Mutating a nanobody against a DUF2007 domain-containing protein

The target is a DUF2007 domain-containing protein from the Bacteroidota/Chlorobiota group: MSENESDGSVQDDEIIVIKTYYDEVYADIDVGHLKSHNIQAFVSIDDPAIVSLQRSAKLLIRKVDKQRAMKVLAEMH

The starting nanobody, numbered sequentially along its chain, is: QVQLQESGGGLVQAGGSLRLSCAASAALSSFELIGWYRQAPGKERAAAAAAFDGGSTTAADSVKGRFTISRDNAKNTVYLQMNSLKPEDTAVYYCAAALYSSRGRLYWGQGTQVTVSS

The predicted pose of the binder on its target:
Amino acid sequence: MSENESDGSVQDDEIIVIKTYYDEVYADIDVGHLKSHNIQAFVSIDDPAIVSLQRSAKLLIRKVDKQRAMKVLAEMH
Amino acid sequence: QVQLQESGGGLVQAGGSLRLSCAASAALSSFELIGWYRQAPGKERAAAAAAFDGGSTTAADSVKGRFTISRDNAKNTVYLQMNSLKPEDTAVYYCAAALYSSRGRLYWGQGTQVTVSS
């Protein structure tokens, strides 16, 4: 789909996972890059008791920022 | 470091209401994000509703129109008003927040159980 242009009355904005990591250091680096482009970003560290084979960190953003965030992250590599 | 203490969980019949409270050990202006996540049995923890500094809010599609987040700055407390509760809302509800100084890292409370019986 093309992007949404709605930006004034969004009531369906939500927090989404955009990337997962085995090493949380790489999540921290990506958060720093997103924040330097004025994109809010957060890291959730998985509870060890729940996760045995999954990645240990999740990068979270607002859904409305998804396309900008993907561009910023792609420019890193 | 910040401490977050949830309260207000319990057992309620479907169609009922509950109000959850999250008392923070720091002024609410210290948080880039503060809000509520939930973990239902057998599922991953997922965002339910959150407030950002500056006043914007988010809510998962499954709770929009039923859950409302609000704050009391004088008490360093964030509330989740949950109306029209359904059995599917049964979960442990966690308060979570990111300090501006934490570089995006979320801090979590211990959780409060909400059980909605049909």

All structures and binding outcomes here are computed predictions, not assay results.

The first design is T57->I/T58->V, in the binder's CDR2. T57 has no steady contact, while T58 rests against target D13 and E14. After these mutations, the binder is predicted to gain affinity over the start, and it becomes the parent sequence. I57 meets target G8 and V10 and forms backbone hydrogen bonds with S9 and Q11, while V58 adds target I15. These hydrophobic, beta-branched residues probably help CDR2 pair with the target's N-terminal segment.

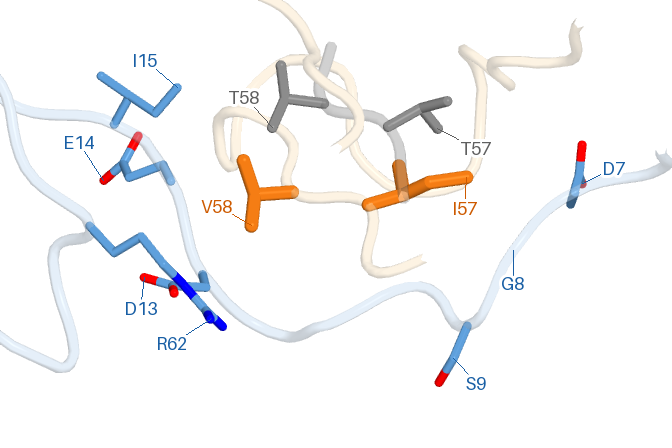
T57->I/T58->V near target G8, S9 and D13 to I15, with old side chains gray, new ones orange and target residues blue. These views use one predicted model apiece and draw its polar contacts as dashes; the text follows the consensus of the predictions, so the two can differ.

G55->Q/I57->L changes a glycine that grazes target S9 and the isoleucine lying along G8 to Q11. This variant should bind far less tightly than the parent sequence. Q55 finds no steady partner, L57 only brushes target D13, and the backbone bonds from binder positions 57 and 59 disappear, suggesting that the paired segment peels away.

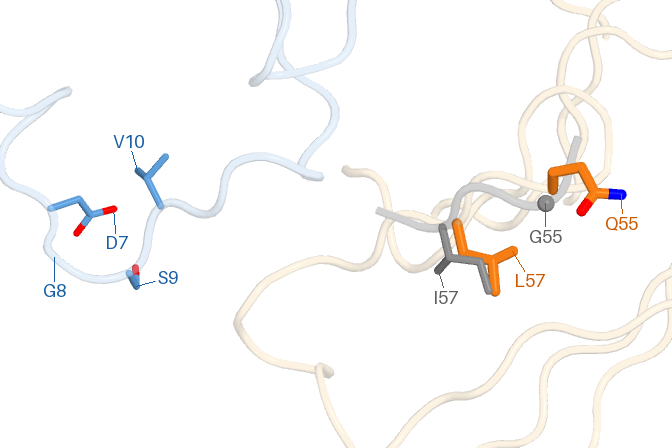
G55->Q/I57->L beside target D7 to V10.

V58->F/G104->K replaces the valine against target D13 to I15 and a CDR3 glycine whose backbone bonds to target V43. Predicted recognition is far poorer than in the parent sequence. No reliable binding arrangement emerges, so crowding by either larger side chain is only a guess.

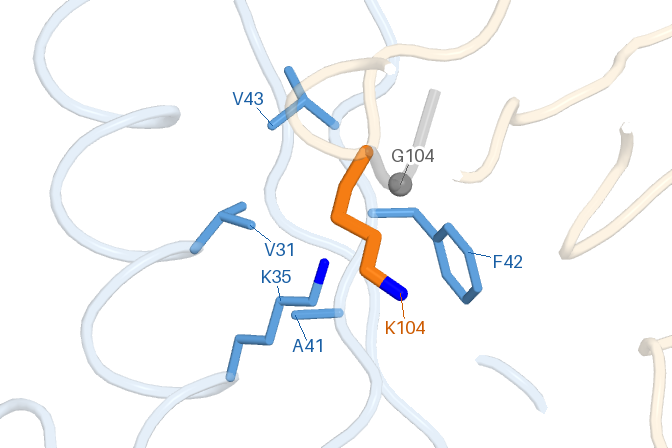
G104->K with target V31, K35 and A41 to V43.

In F52->Y/L106->Y, the old phenylalanine touches target Q40, F42 and R62, and the leucine lies along target F42 to S44, backbone-bonded to V43. With both tyrosines, the binder is expected to bind much less avidly. It cannot be placed with confidence; perhaps one site has no room for the added hydroxyl or ring.

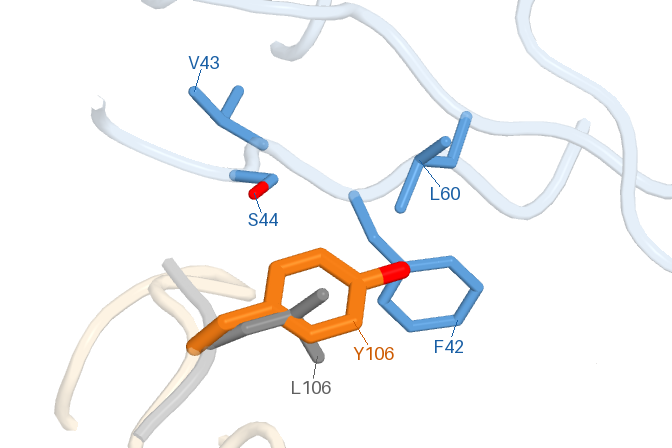
L106->Y overlaid on the parent pose, near target F42 to S44 and L60.

G55->P/I57->L returns to the binder residues facing target G8 to Q11. The pair lowers the predicted affinity. P55 skims target G8 and S9, L57 touches S9 without the backbone bonds, and binder L33, A47 and V58 all lose target I15. Leucine may support an extended backbone less well than isoleucine, though proline's rigidity could also contribute.

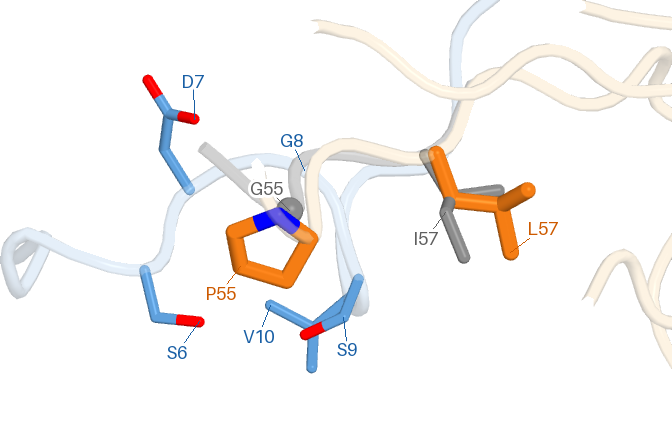
G55->P/I57->L alongside target S6 to V10.

A59->Y/G104->W alters two small residues that make backbone bonds to target D13 and V43, respectively. After these mutations, the binder shows a large computed loss in affinity. There is no trustworthy complex to inspect, but bulky rings could plausibly keep the backbones apart.

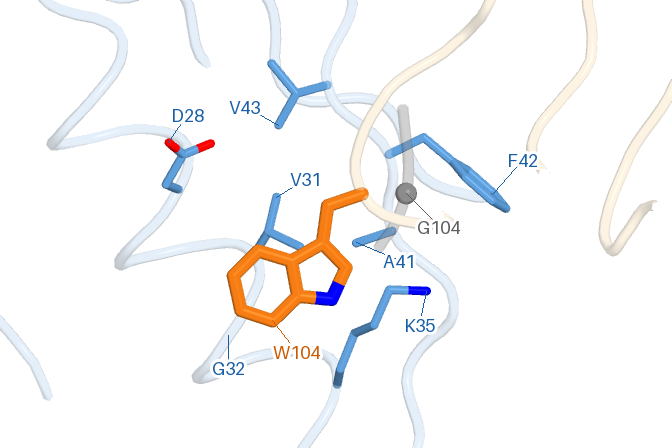
G104->W among target D28, V31, K35 and F42.

F52->L/A98->V changes two residues touching target F42, with F52 also reaching Q40 and R62. The variant should bind less tightly than the parent sequence. Both replacements still meet F42, but L52 lacks the Q40 contact, and binder A47 and L106 lose packing on target I15 and V43. New polar contacts elsewhere apparently fail to offset a poorer hydrophobic fit.

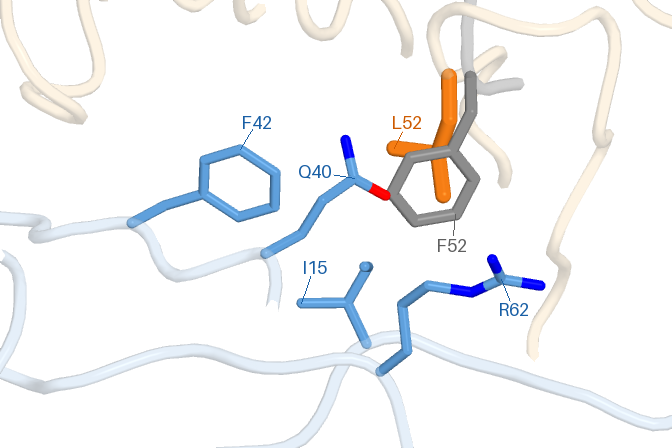
F52->L facing target I15, Q40, F42 and R62.

F52->D/R103->D replaces that same phenylalanine and a CDR3 arginine that lightly touches target V31 and K35. Modelled recognition is far poorer, and no convincing pose is found. Putting a charge where a ring covered target F42 is a likely cost, although the charge reversal at binder 103 may matter too.

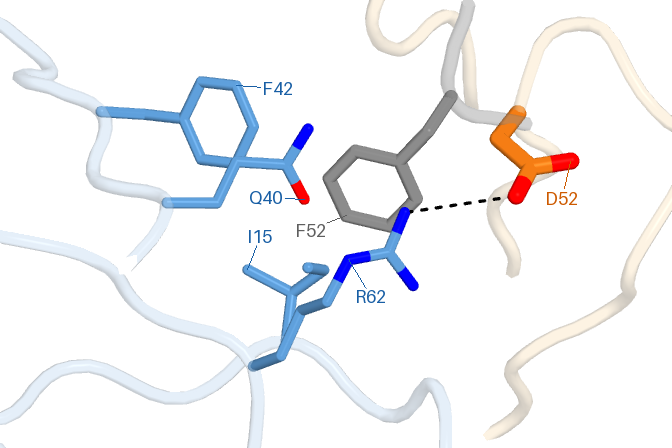
F52->D with target I15, Q40, F42 and R62.

L33->G/G104->N involves the CDR1 leucine against target I15 and F42 and the glycine bonded to V43. With these mutations, the binder is expected to bind less avidly. N104 keeps the backbone bond, touches target V31 and hydrogen-bonds to K35, but G33 makes no steady contact and the binder sits differently. Losing the side chain at 33 may outweigh the additions.

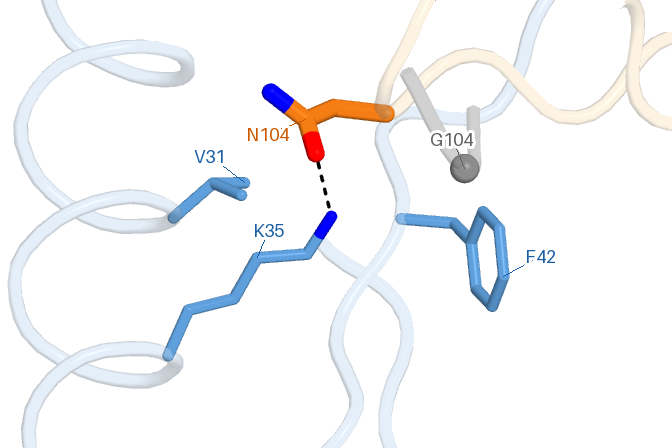
G104->N near target V31, K35 and F42, with the old binder overlaid on the new pose.

L33->Q/S56->D changes that leucine again, along with a serine at the fringe of target S9 and Q11. Together they improve the predicted affinity, and this design becomes the parent sequence. Q33 keeps target F42, while D56 touches Q11 and forms a salt bridge with R62. Binder F52 picks up target I15, binder D53 hydrogen-bonds to Q40, and binder E44 pairs with K58. The gain may reflect this broader settling, and neither mutation can be credited alone.

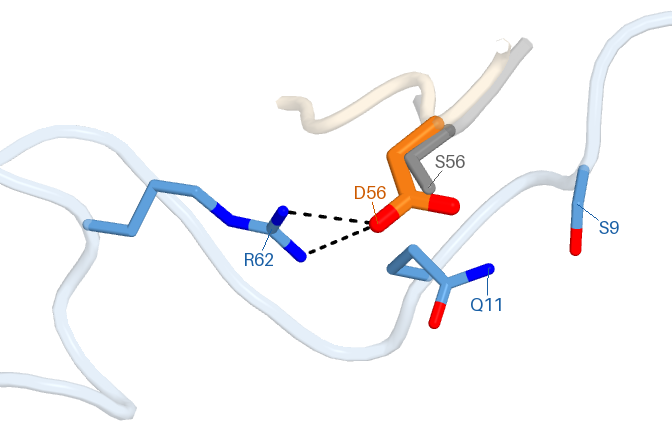
S56->D beside target S9, Q11 and R62.

G104->S/R105->I alters the glycine bonded to target V43 and an arginine that forms salt bridges with target E24 and D28 while resting on V43 and I45. After the change, the binder shows a large predicted loss relative to the parent sequence. S104 adds hydrogen bonds to target K35 and A41, but I105 retains only I45. Removing the acidic helix residues' positive partner is the likeliest explanation.

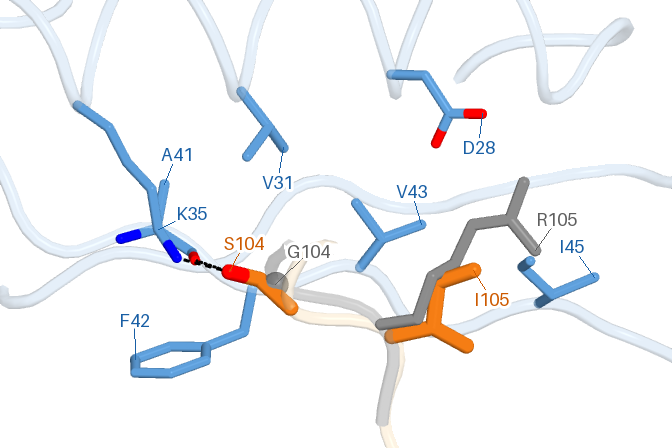
G104->S/R105->I with target D28, K35, A41 to V43 and I45.

In A59->I/L106->E, the alanine is backbone-bonded to target D13 and the leucine covers target F42 to S44. This variant should bind far less tightly. I59 touches target V10 but loses the D13 bond, and E106 keeps its backbone bond but packs only against F42. Weaker pairing in CDR2 and a carboxylate on a largely nonpolar patch could both hurt.

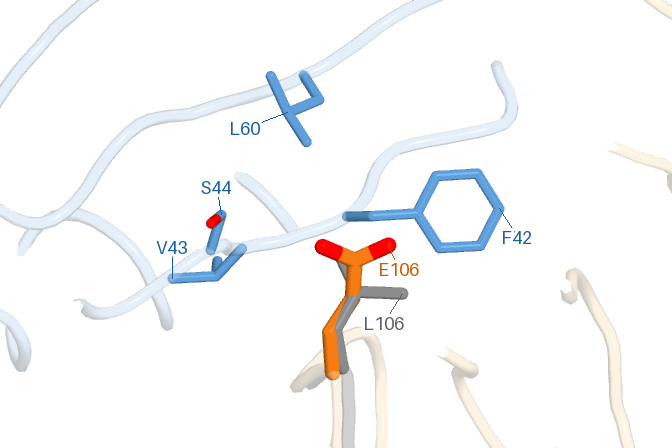
L106->E against target F42 to S44 and L60.

Q33->K/A50->G replaces the glutamine on target F42 and an alanine just within reach of target I15. Computed recognition is far poorer than in the parent sequence. Without a dependable pose the cause is unclear, but lysine may suit this nonpolar surface badly, and glycine may loosen CDR2.

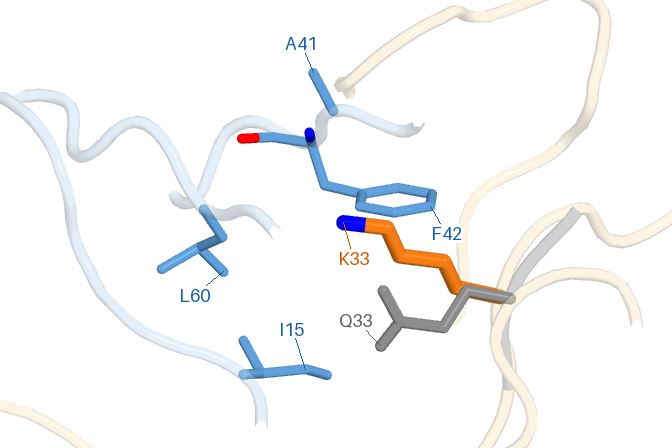
Q33->K overlaid on the parent pose, near target I15, A41, F42 and L60.

D56->T/L99->P changes the aspartate contacting target Q11 and R62 and a CDR3 leucine with no steady partner. With this pair, the binder is expected to bind about as before, and the parent sequence is kept. T56 only grazes R62, P99 stays out of contact, and backbone bonds to target S9 are lost, while binder E32 gains a hydrogen bond to Q40. The R62 salt bridge therefore seems dispensable, or at least replaceable.

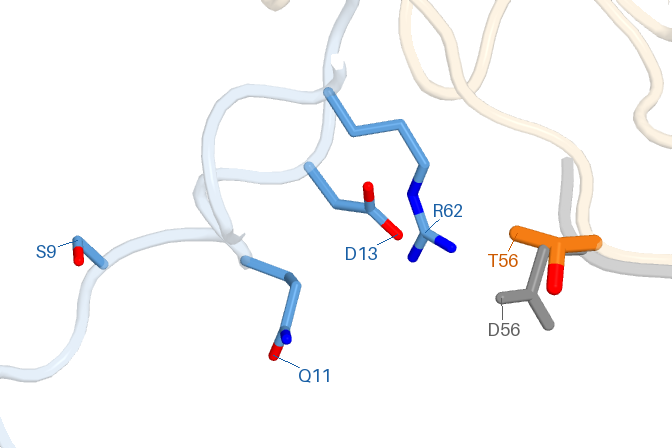
D56->T near target S9, Q11, D13 and R62.

Q33->K/R103->E mutates the glutamine on target F42 and the arginine bordering target V31 and K35. The combination badly compromises predicted affinity and leaves no well-defined complex. K33 is a suspect, since both designs carrying it fare this way, but so do both with an acid at binder 103.

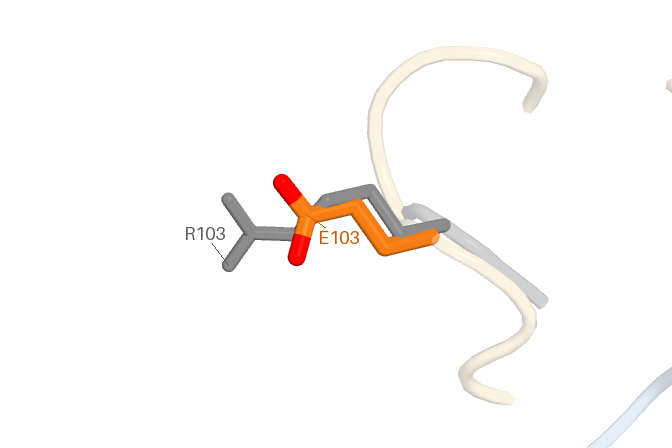
R103->E overlaid on the parent pose, with no target residue close enough to draw.

I57->L/V58->Q changes the two residues running along the target from G8 to I15. After these mutations, the binder shows a large modelled loss in affinity. Its placement is uncertain, but giving up two beta-branched side chains plausibly undermines the extended backbone that pairs with the target.

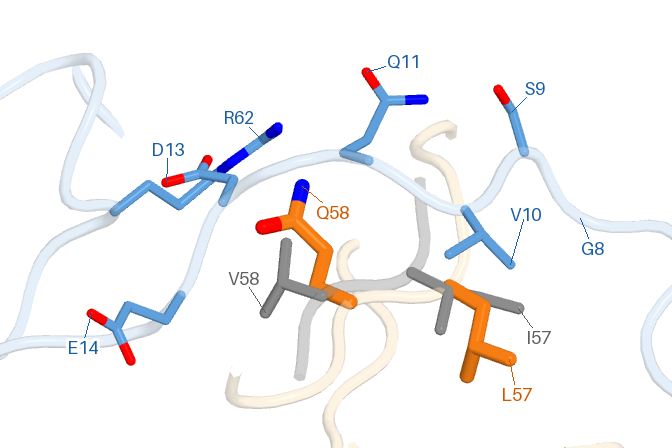
I57->L/V58->Q overlaid on the parent pose, beside target G8 to Q11, D13 and E14.

The best design overall is L33->Q/S56->D/T57->I/T58->V, predicted to bind far better than the start, with a confidently modelled interface: QVQLQESGGGLVQAGGSLRLSCAASAALSSFEQIGWYRQAPGKERAAAAAAFDGGDIVAADSVKGRFTISRDNAKNTVYLQMNSLKPEDTAVYYCAAALYSSRGRLYWGQGTQVTVSS

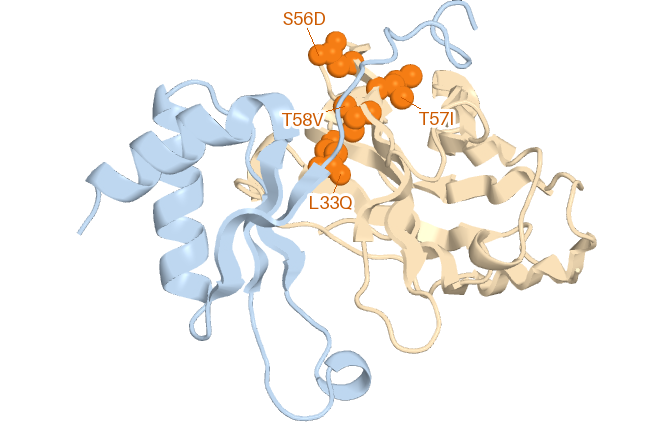
The final complex, with the target pale blue, the binder pale orange and side chains that differ from the start as orange spheres.

The predictions favor a binder that pairs its backbone with the target in two places, though mutations always came in twos, so individual roles are inferred. In CDR2, they favor hydrophobic, beta-branched I57 and V58 followed by a small A59 along target G8 to I15. In CDR3, they favor G104 and a nonpolar L106 on the strand around target V43, with a positive R105 reaching target E24 and D28. Between these, target F42 is best covered by binder F52, A98 and an uncharged side chain such as glutamine at 33, while binder 56 appears more tolerant.

The predictions disfavor leucine at binder 57, bulky residues at 59 or 104, lysine or glycine at 33, acids at 52, 103 or 106, and trading R105's charge for a hydrophobic side chain.